A tryptophan, the only one in the chain, sits in a helix of the target, a DUF2007 domain-containing protein from Bacillota. The site around it extends to a second helix and a tyrosine-bearing loop, and offers both hydrophobic and charged side chains.

The target sequence, which may be one domain of the protein, is MNYCENCYHLTNQERCPYCHSAALREVHDDDYCFLITQSAIWCEAIKETLEQHHIVYECIQEMGSGLSLKVGPYLENYHFYVPYHQYAQAQELMKRFEDSQ

The starting design, an 83-residue helical minibinder, is SEIAEIIKKLEKVLAELEKNPEKAIEELEKVIAELKEMGEGKLYVKTFEKLIKMVKAGENVEEALKNIRSLIKWFIEILELNQ

Backbone model:
Amino acid sequence: MNYCENCYHLTNQERCPYCHSAALREVHDDDYCFLITQSAIWCEAIKETLEQHHIVYECIQEMGSGLSLKVGPYLENYHFYVPYHQYAQAQELMKRFEDSQ
Amino acid sequence: SEIAEIIKKLEKVLAELEKNPEKAIEELEKVIAELKEMGEGKLYVKTFEKLIKMVKAGENVEEALKNIRSLIKWFIEILELNQ
């Protein structure tokens, strides 16, 4: 399993299909991997779900450095990242979340 | 159990939400008050409160009601999973 050092996605390919970077390496258990992007409105619910299942995560707001546009909770995206050793569990929970929609 | 009763109340809110959203929101607020007393689902409660505020302000009401419905469905599944 390859880990993209540019966008933090997992892939079996030799070039990242999400950002097209060639900066791939073997993933390690402690590498923070991209899990899901969701709007600000869903951010708190995802946090509590991951915390209830003892999944460590990072949540980063998607914002341009020179421009802060606050256009509402449906347009403000957050990216979630989890350590590789918890990725499968976290992904299953997020799939359940998406399927419940 | 207390969680089973919360699930039943949430299912009733879900069933009423399309038919009578004002009444459904009033019942949801009662469930939220119960969750706060139990210390259960703190961040789900916070999300519900944000969505209810949008409905009451008349801001993106259709989208807010859709998201309330989705959040109730998700929260029920999580409550069932964690029992």
């Amino acid at each position: 399993m390859n880990y993209c050092e540019n966008c933090y996605h997992l892939t079996n390919q030799e070039r990242c299909p999400y950002c097209h970077s060639a900066a791939l390496r073997e993933v390690h258990d402690d590498d923070y991997c991209f899990l899901i992007t969701q709007s600000a409105i869903w951010c708190e619910a995802i946090k509590e779900t991951l915390e209830q299942h003892h999944i460590v995560y990072e949540c980063i707001q998607e914002m341009g450095s020179g421009l802060s546009l606050k256009v509402g909770p449906y347009l403000e995206n957050y990216h979630f990242y989890v350590p590789y050793h918890q990725y499968a569990q976290a992904q299953e929970l997020m799939k359940r979340f998406e399927d419940s929609q | 159990s207390e969680i089973a009763e919360i699930i039943k109340k949430l299912e009733k809110v879900l069933a009423e939400l399309e038919k009578n959203p004002e009444k459904a929101i009033e019942e949801l607020e009662k469930v939220i008050a119960e969750l706060k007393e139990m210390g259960e689902g703190k961040l789900y409660v916070k999300t519900f409160e944000k969505l209810i505020k949008m409905v009451k302000a008349g801001e993106n009401v259709e989208e807010a009601l859709k998201n309330i419905r989705s959040l109730i469905k998700w929260f029920i599944e999580i409550l069932e999973l964690n029992q």

All structures and binding effects here are computed, and only experiments could confirm them. Each step modifies the reference, the best design so far, and is compared with it.

Step 1 makes the substitution Tyr44Phe in the binder's third helix. The starting design has no reliable placement on the target, so the tyrosine has no known partners. Predicted affinity increases, and the variant becomes the reference. Phe44 lies against target Ala45 and Glu48, and its backbone hydrogen-bonds to Glu48. Only a hydroxyl has been removed, which suggests that this patch prefers a ring with no polar group to bury.

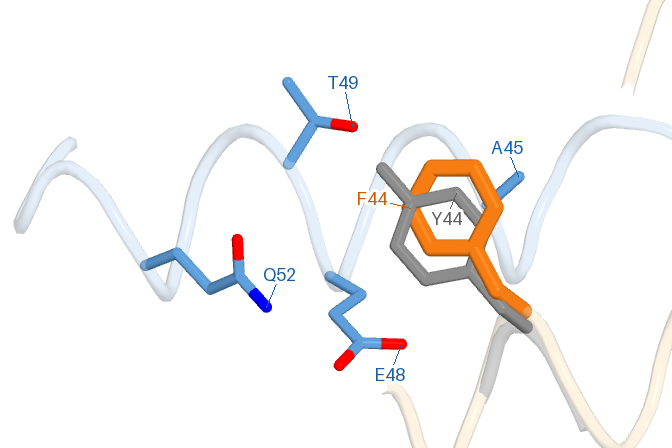
Tyr44Phe near target Ala45, Glu48, Thr49 and Gln52, with the old side chain gray, the new one orange and target residues blue. Dashes in these pictures mark polar contacts in a single prediction; the text goes by what most predictions agree on, which may be fewer bonds.

Step 2, Leu71Ile, alters a residue of the binder's fourth helix that rests on the target's tryptophan, Trp42. Predicted affinity decreases, so leucine stays. The variant cannot be placed with confidence. Isoleucine is equally hydrophobic but branches closer to the backbone, so shape probably matters against the flat indole ring.

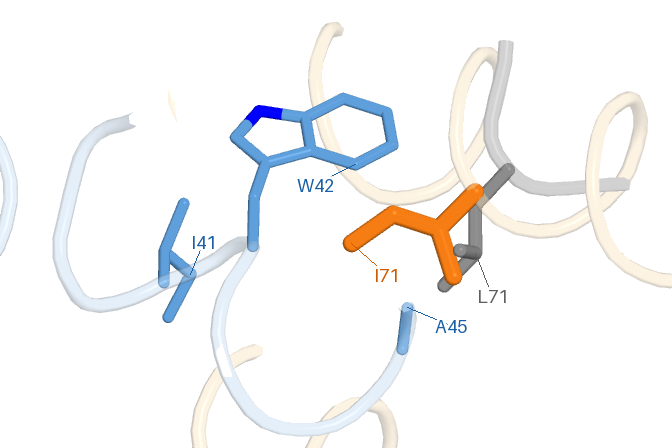
Leu71Ile with target Ile41, Trp42 and Ala45.

In step 3, Glu63Lys reverses the charge of a fourth-helix residue that only grazes target Tyr74. The result is a large decrease in predicted affinity, and the substitution is dropped. No dependable binding mode remains, an effect that so slight a contact does not explain.

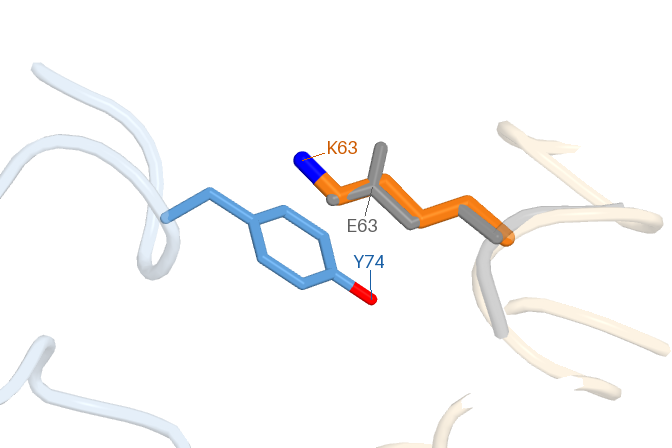
Glu63Lys beside target Tyr74.

Step 4 combines Phe44Val and Leu81Ile. Binder Phe44 covers target Ala45 and Glu48, while Leu81, late in the fourth helix, leans on target Arg96. Predicted affinity decreases sharply, and the reference stands. The position of the binder becomes uncertain. Valine may be too short to replace the ring, and both new residues are β-branched, which helices tend to disfavor, but their effects cannot be separated.

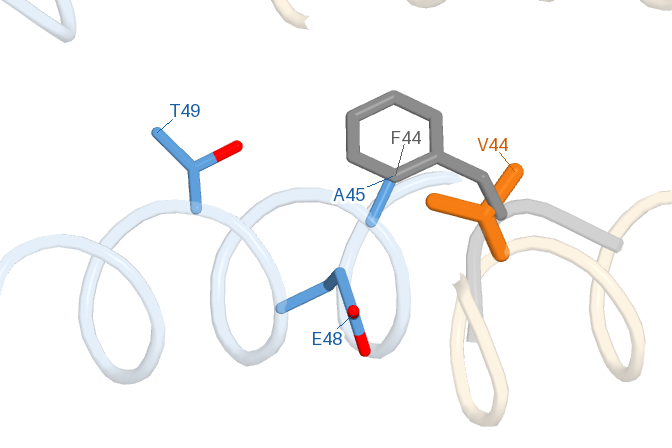
Phe44Val with target Ala45, Glu48 and Thr49.

Step 5 pairs Lys46Arg in the third helix with Trp74Phe in the fourth. The lysine packs against target Glu44 and forms a salt bridge with it, and the binder's tryptophan touches target Trp42, Ala45, Ile46, Thr49 and Phe97. Predicted affinity increases greatly, and both substitutions enter the reference.

Arg46 preserves the packing and the salt bridge. Phe74 keeps Ala45, Thr49 and Phe97, gives up Trp42 and Ile46, and reaches Arg96. Elsewhere, binder Lys50 meets target Tyr74 and binder Ser70 meets Trp42. The smaller ring may seat better between the target's helices, and arginine may engage the carboxylate more fully, but neither can be credited alone.

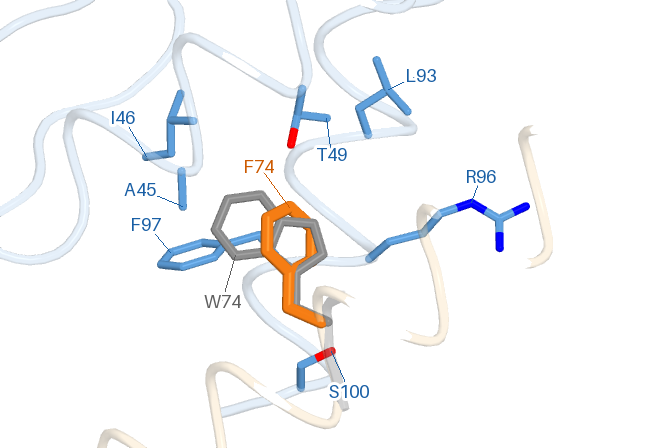
Trp74Phe among target Ala45, Ile46, Thr49, Arg96 and Phe97.

Step 6 introduces Phe74Pro, replacing the ring that contacts target Ala45, Thr49, Arg96 and Phe97. Predicted affinity decreases steeply, and Phe74 is retained. The variant finds no convincing position on the target. Proline cannot fill the same space and has no amide hydrogen to donate within a helix, so it probably harms both packing and fold.

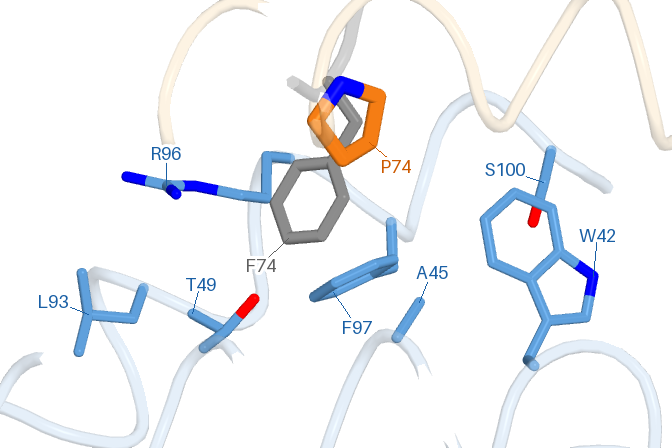
Phe74Pro among target Ala45, Thr49, Arg96 and Phe97.

Phe44Asp and Leu81Phe make up step 7. In the reference, Phe44 lies on target Ala45 and Glu48, and Leu81 on target His53 and Arg96. A large decrease in predicted affinity rules the pair out. No reliable complex emerges. Aspartate would trade a hydrophobic ring for a negative charge near Glu48, a likely source of repulsion, though the bulkier residue at position 81 could also contribute.

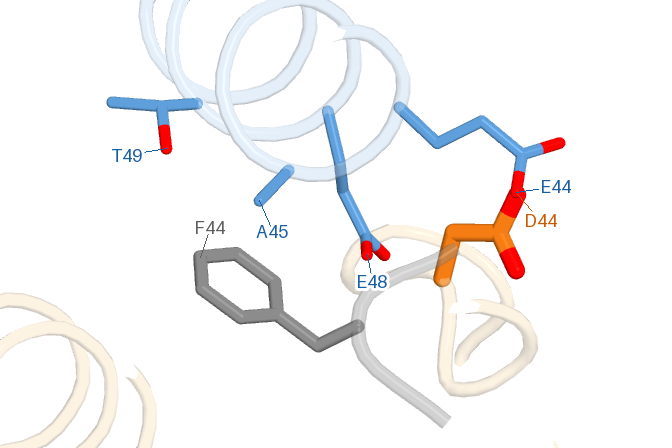
Phe44Asp, with the variant laid onto the earlier design's pose, near target Glu44, Ala45, Glu48 and Thr49.

Step 8 replaces two binder glutamates through Glu40Ile and Glu77Tyr. Glu40, in a loop, brushes target Gln52, while Glu77, in the fourth helix, forms a salt bridge with target Arg96. Predicted affinity decreases markedly, and neither substitution is kept. The binding mode is again unresolved. Losing the charge that complements Arg96 is a plausible cause, although the loop substitution cannot be excluded.

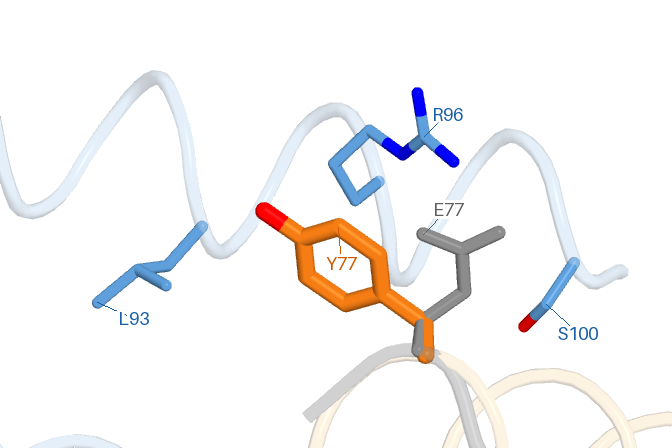
Glu77Tyr with target Leu93, Arg96 and Ser100.

In step 9, Leu43Gly removes a third-helix side chain that packs against target Glu44 and Glu48, at a position whose backbone also hydrogen-bonds to Glu48. Predicted affinity increases by a large margin, making this variant the reference.

Gly43 keeps the backbone hydrogen bond, while those from binder Lys42 and Phe44 to Glu48 disappear. Binder Lys50 shifts from target Tyr74 to Ile41. These contacts alone do not account for the gain. One interpretation is that leucine crowds the acidic side chains and shields them from water, whereas glycine lets the helix settle more comfortably.

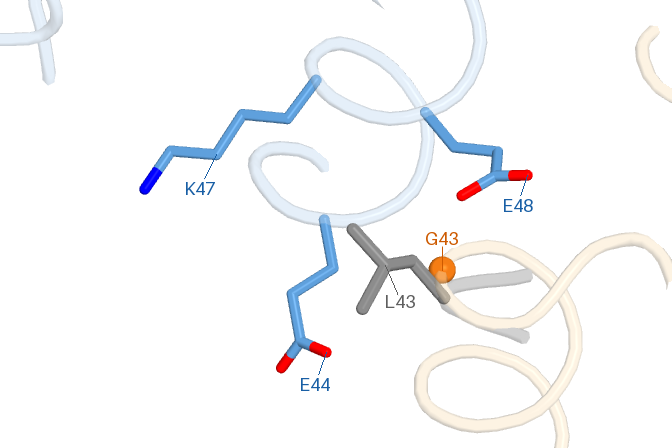
Leu43Gly with target Glu44, Lys47 and Glu48.

Step 10, Glu77Asp, shortens the binder's salt-bridge partner for target Arg96. Predicted affinity is essentially unchanged, and the reference keeps glutamate. Asp77 maintains the bridge and also packs against the arginine. Charge appears to matter more than length here, perhaps because the flexible arginine can adjust.

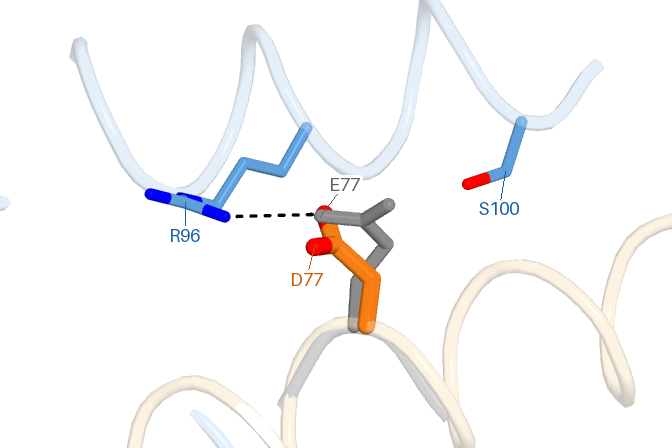
Glu77Asp with target Arg96 and Ser100.

Step 11 applies Leu71Asn to the binder leucine lying on target Trp42. Predicted affinity decreases strongly, and the variant is discarded. It has no well-defined placement. Asparagine has roughly the outline of leucine, but its amide prefers water or hydrogen-bond partners and is probably a poor cover for the indole.

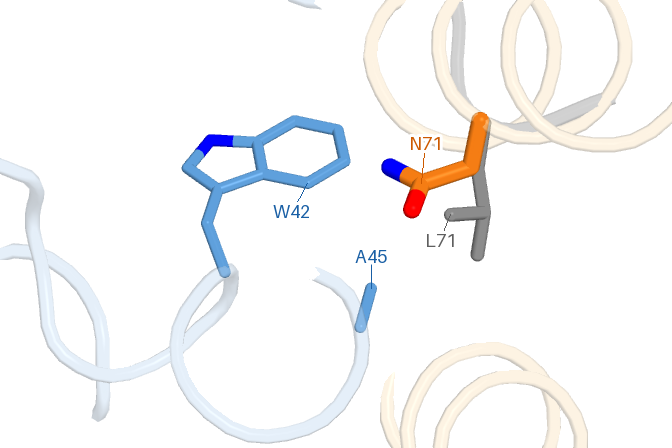
Leu71Asn, with the variant superposed on the earlier design's pose, beside target Trp42 and Ala45.

Step 12 combines Phe44Leu and Phe74Leu. Binder Phe44 touches target Ala45 and Glu48, while Phe74 now packs against Thr49, Arg96 and Phe97 and makes a backbone hydrogen bond to Ser100. The decrease in predicted affinity is large, so both rings stay. The variant cannot be positioned reliably. Since leucine is also hydrophobic, at least one of these positions seems to need the size or flatness of phenylalanine.

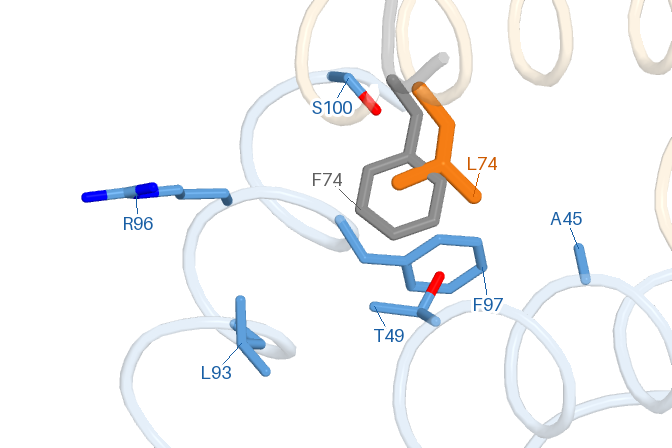
Phe74Leu among target Thr49, Arg96, Phe97 and Ser100.

With Leu71Arg, step 13 puts a long, positive side chain in place of the leucine against target Trp42. Predicted affinity decreases severely, and the reference is unaltered. No trustworthy arrangement of the chains results. Arginine can stack on tryptophan, but here the cost of burying its charge or accommodating its length probably outweighs any such benefit.

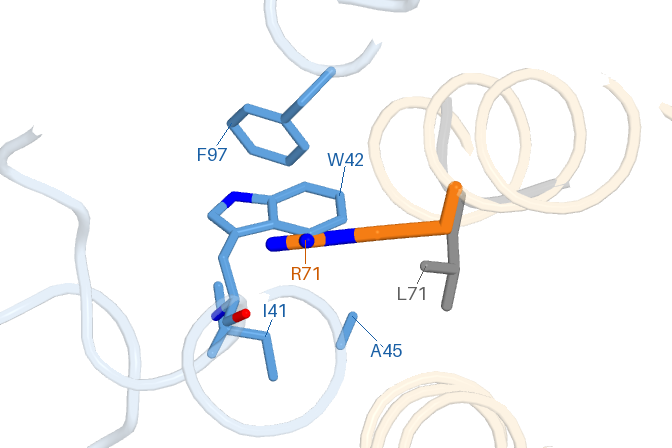
Leu71Arg, with the variant overlaid on the earlier design's pose, near target Ile41, Trp42, Ala45 and Phe97.

Step 14 makes Glu40Ala and Glu77Lys, altering the loop residue that skims target Gln52 and the salt-bridge partner of target Arg96. Predicted affinity decreases greatly, and the pair is set aside. Ala40 has no persistent target contact. Lys77 lies against Arg96 and Ser100, and binder Lys73 also reaches Ser100, but the salt bridge is gone. Placing like charges together is the likelier cause, though it is not tested alone.

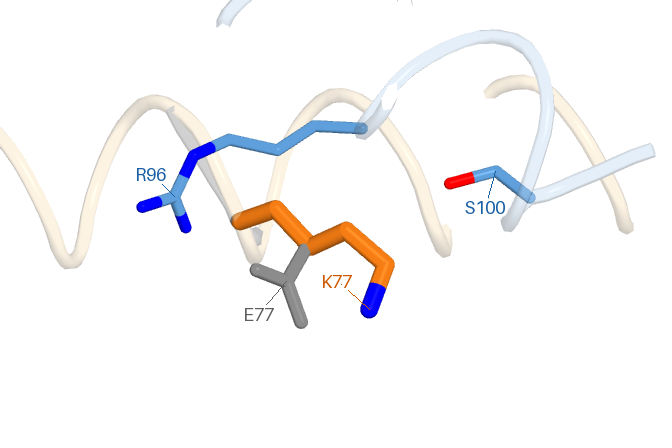
Glu77Lys with target Arg96 and Ser100.

In step 15, Phe74Tyr adds a hydroxyl to the binder ring that packs against target Thr49, Arg96 and Phe97. A large decrease in predicted affinity follows, and phenylalanine remains. The tyrosine keeps that packing and the backbone hydrogen bond to Ser100, and adds hydrogen bonds to Thr49 and the backbone of target Leu93. The contacts therefore do not explain the loss. The new bonds may fail to repay the cost of stripping water from the hydroxyl and fitting it into a tight space.

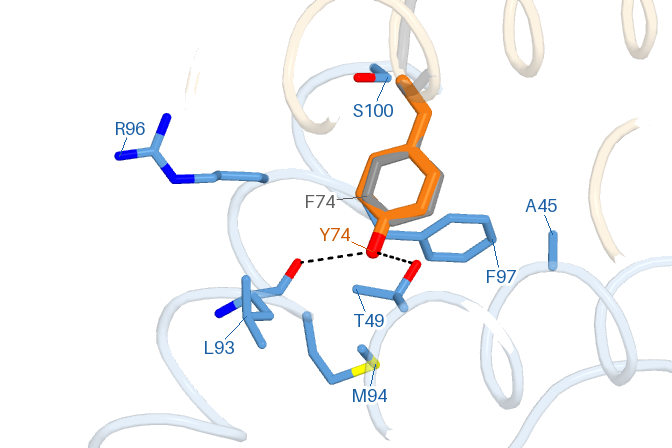
Phe74Tyr among target Thr49, Leu93, Arg96, Phe97 and Ser100.

Step 16 joins Glu40Arg with Ala64Ser in the fourth helix. The old residues make only glancing contact, with target Gln52 and Tyr74 respectively. Predicted affinity stays about level, and the reference is not replaced. Arg40 finds no lasting partner, Ser64 hydrogen-bonds to Tyr74, and the backbones of binder Gly41, Lys42 and Phe44 gain hydrogen bonds to Glu48. Such bonds may merely replace bonds to water. Unless the substitutions offset each other, position 40 is tolerant, which points toward position 77 in steps 8 and 14.

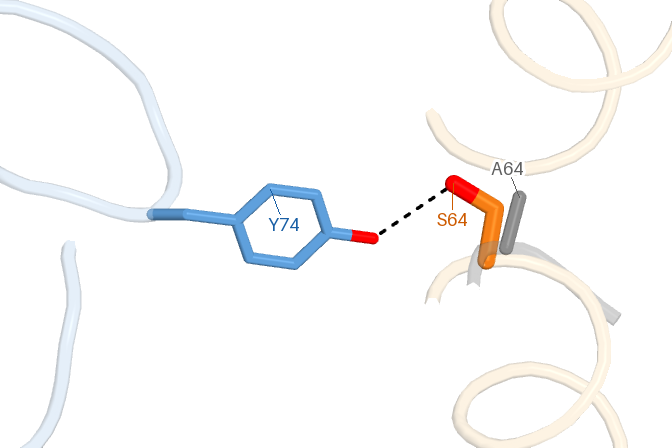
Ala64Ser beside target Tyr74.

Step 17 brings together Met54His and Leu71Met. Binder Met54, in the third helix, packs against Pro73 and Tyr74 of the target's loop, and Leu71 against Trp42. Predicted affinity decreases, and neither substitution is adopted. His54 hardly reaches the loop residues, whereas Met71 keeps Trp42 and adds Ala45. Binder Asn67 loses its packing on Trp42, and Lys73 gains contact with target Ser100. Weaker hydrophobic cover of the loop may be responsible, but methionine could also fit less well than leucine.

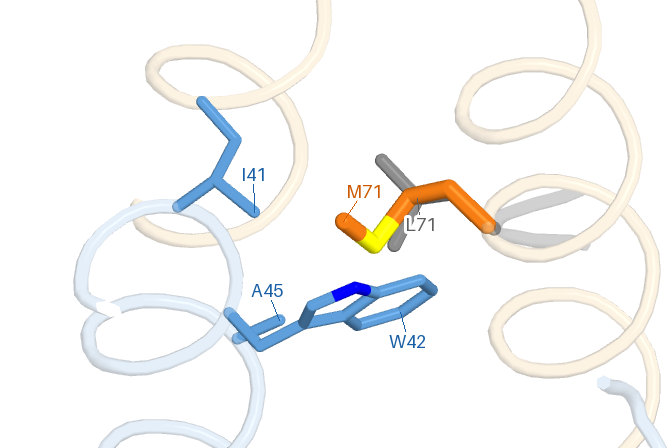
Leu71Met with target Ile41, Trp42 and Ala45.

The best design overall is the reference from step 9, carrying Leu43Gly, Tyr44Phe, Lys46Arg and Trp74Phe. Its predicted affinity is far higher than that of the start, and its interface is modelled with confidence.

Its sequence is SEIAEIIKKLEKVLAELEKNPEKAIEELEKVIAELKEMGEGKGFVRTFEKLIKMVKAGENVEEALKNIRSLIKFFIEILELNQ

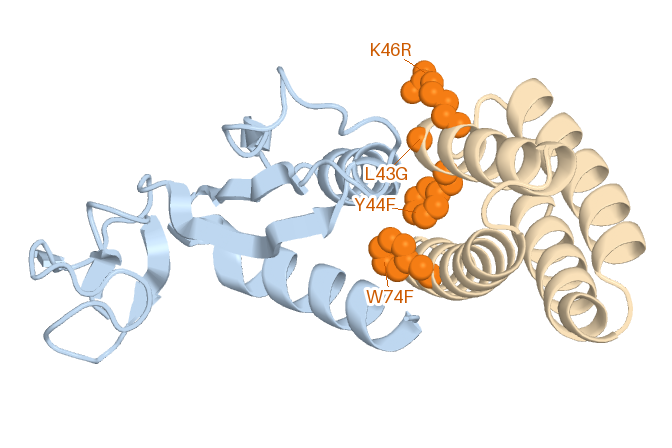
The final complex, with the target pale blue, the binder pale orange and the side chains that differ from the start as orange spheres.

The predictions favor a binder that presents closely fitted hydrophobic side chains from its third and fourth helices. Phenylalanine suits position 44, over target Ala45 and Glu48, and position 74, against Thr49, Arg96 and Phe97. Leucine suits position 71, on Trp42. Around this core, binder Thr47 and Leu51 cover target Ile41, Met54 meets the Pro73 and Tyr74 loop, Ile78 touches Thr49, and Leu81 rests on His53 and Arg96.

At the edges, the predictions favor complementary charge, with Arg46 and Lys50 facing target Glu44 and either acidic residue at position 77 facing Arg96. They also favor glycine at position 43, whose backbone bonds to Glu48, and glutamate over lysine at 63. They disfavor a hydroxyl on either phenylalanine, proline at 74, and β-branched, polar or charged residues at 71. Shrinking the rings or removing the negative charge at 77 also looks costly, though mostly on the evidence of paired substitutions. Extra hydrogen bonds alone bring no predicted gain in these steps, so shape and charge appear to be the better guides.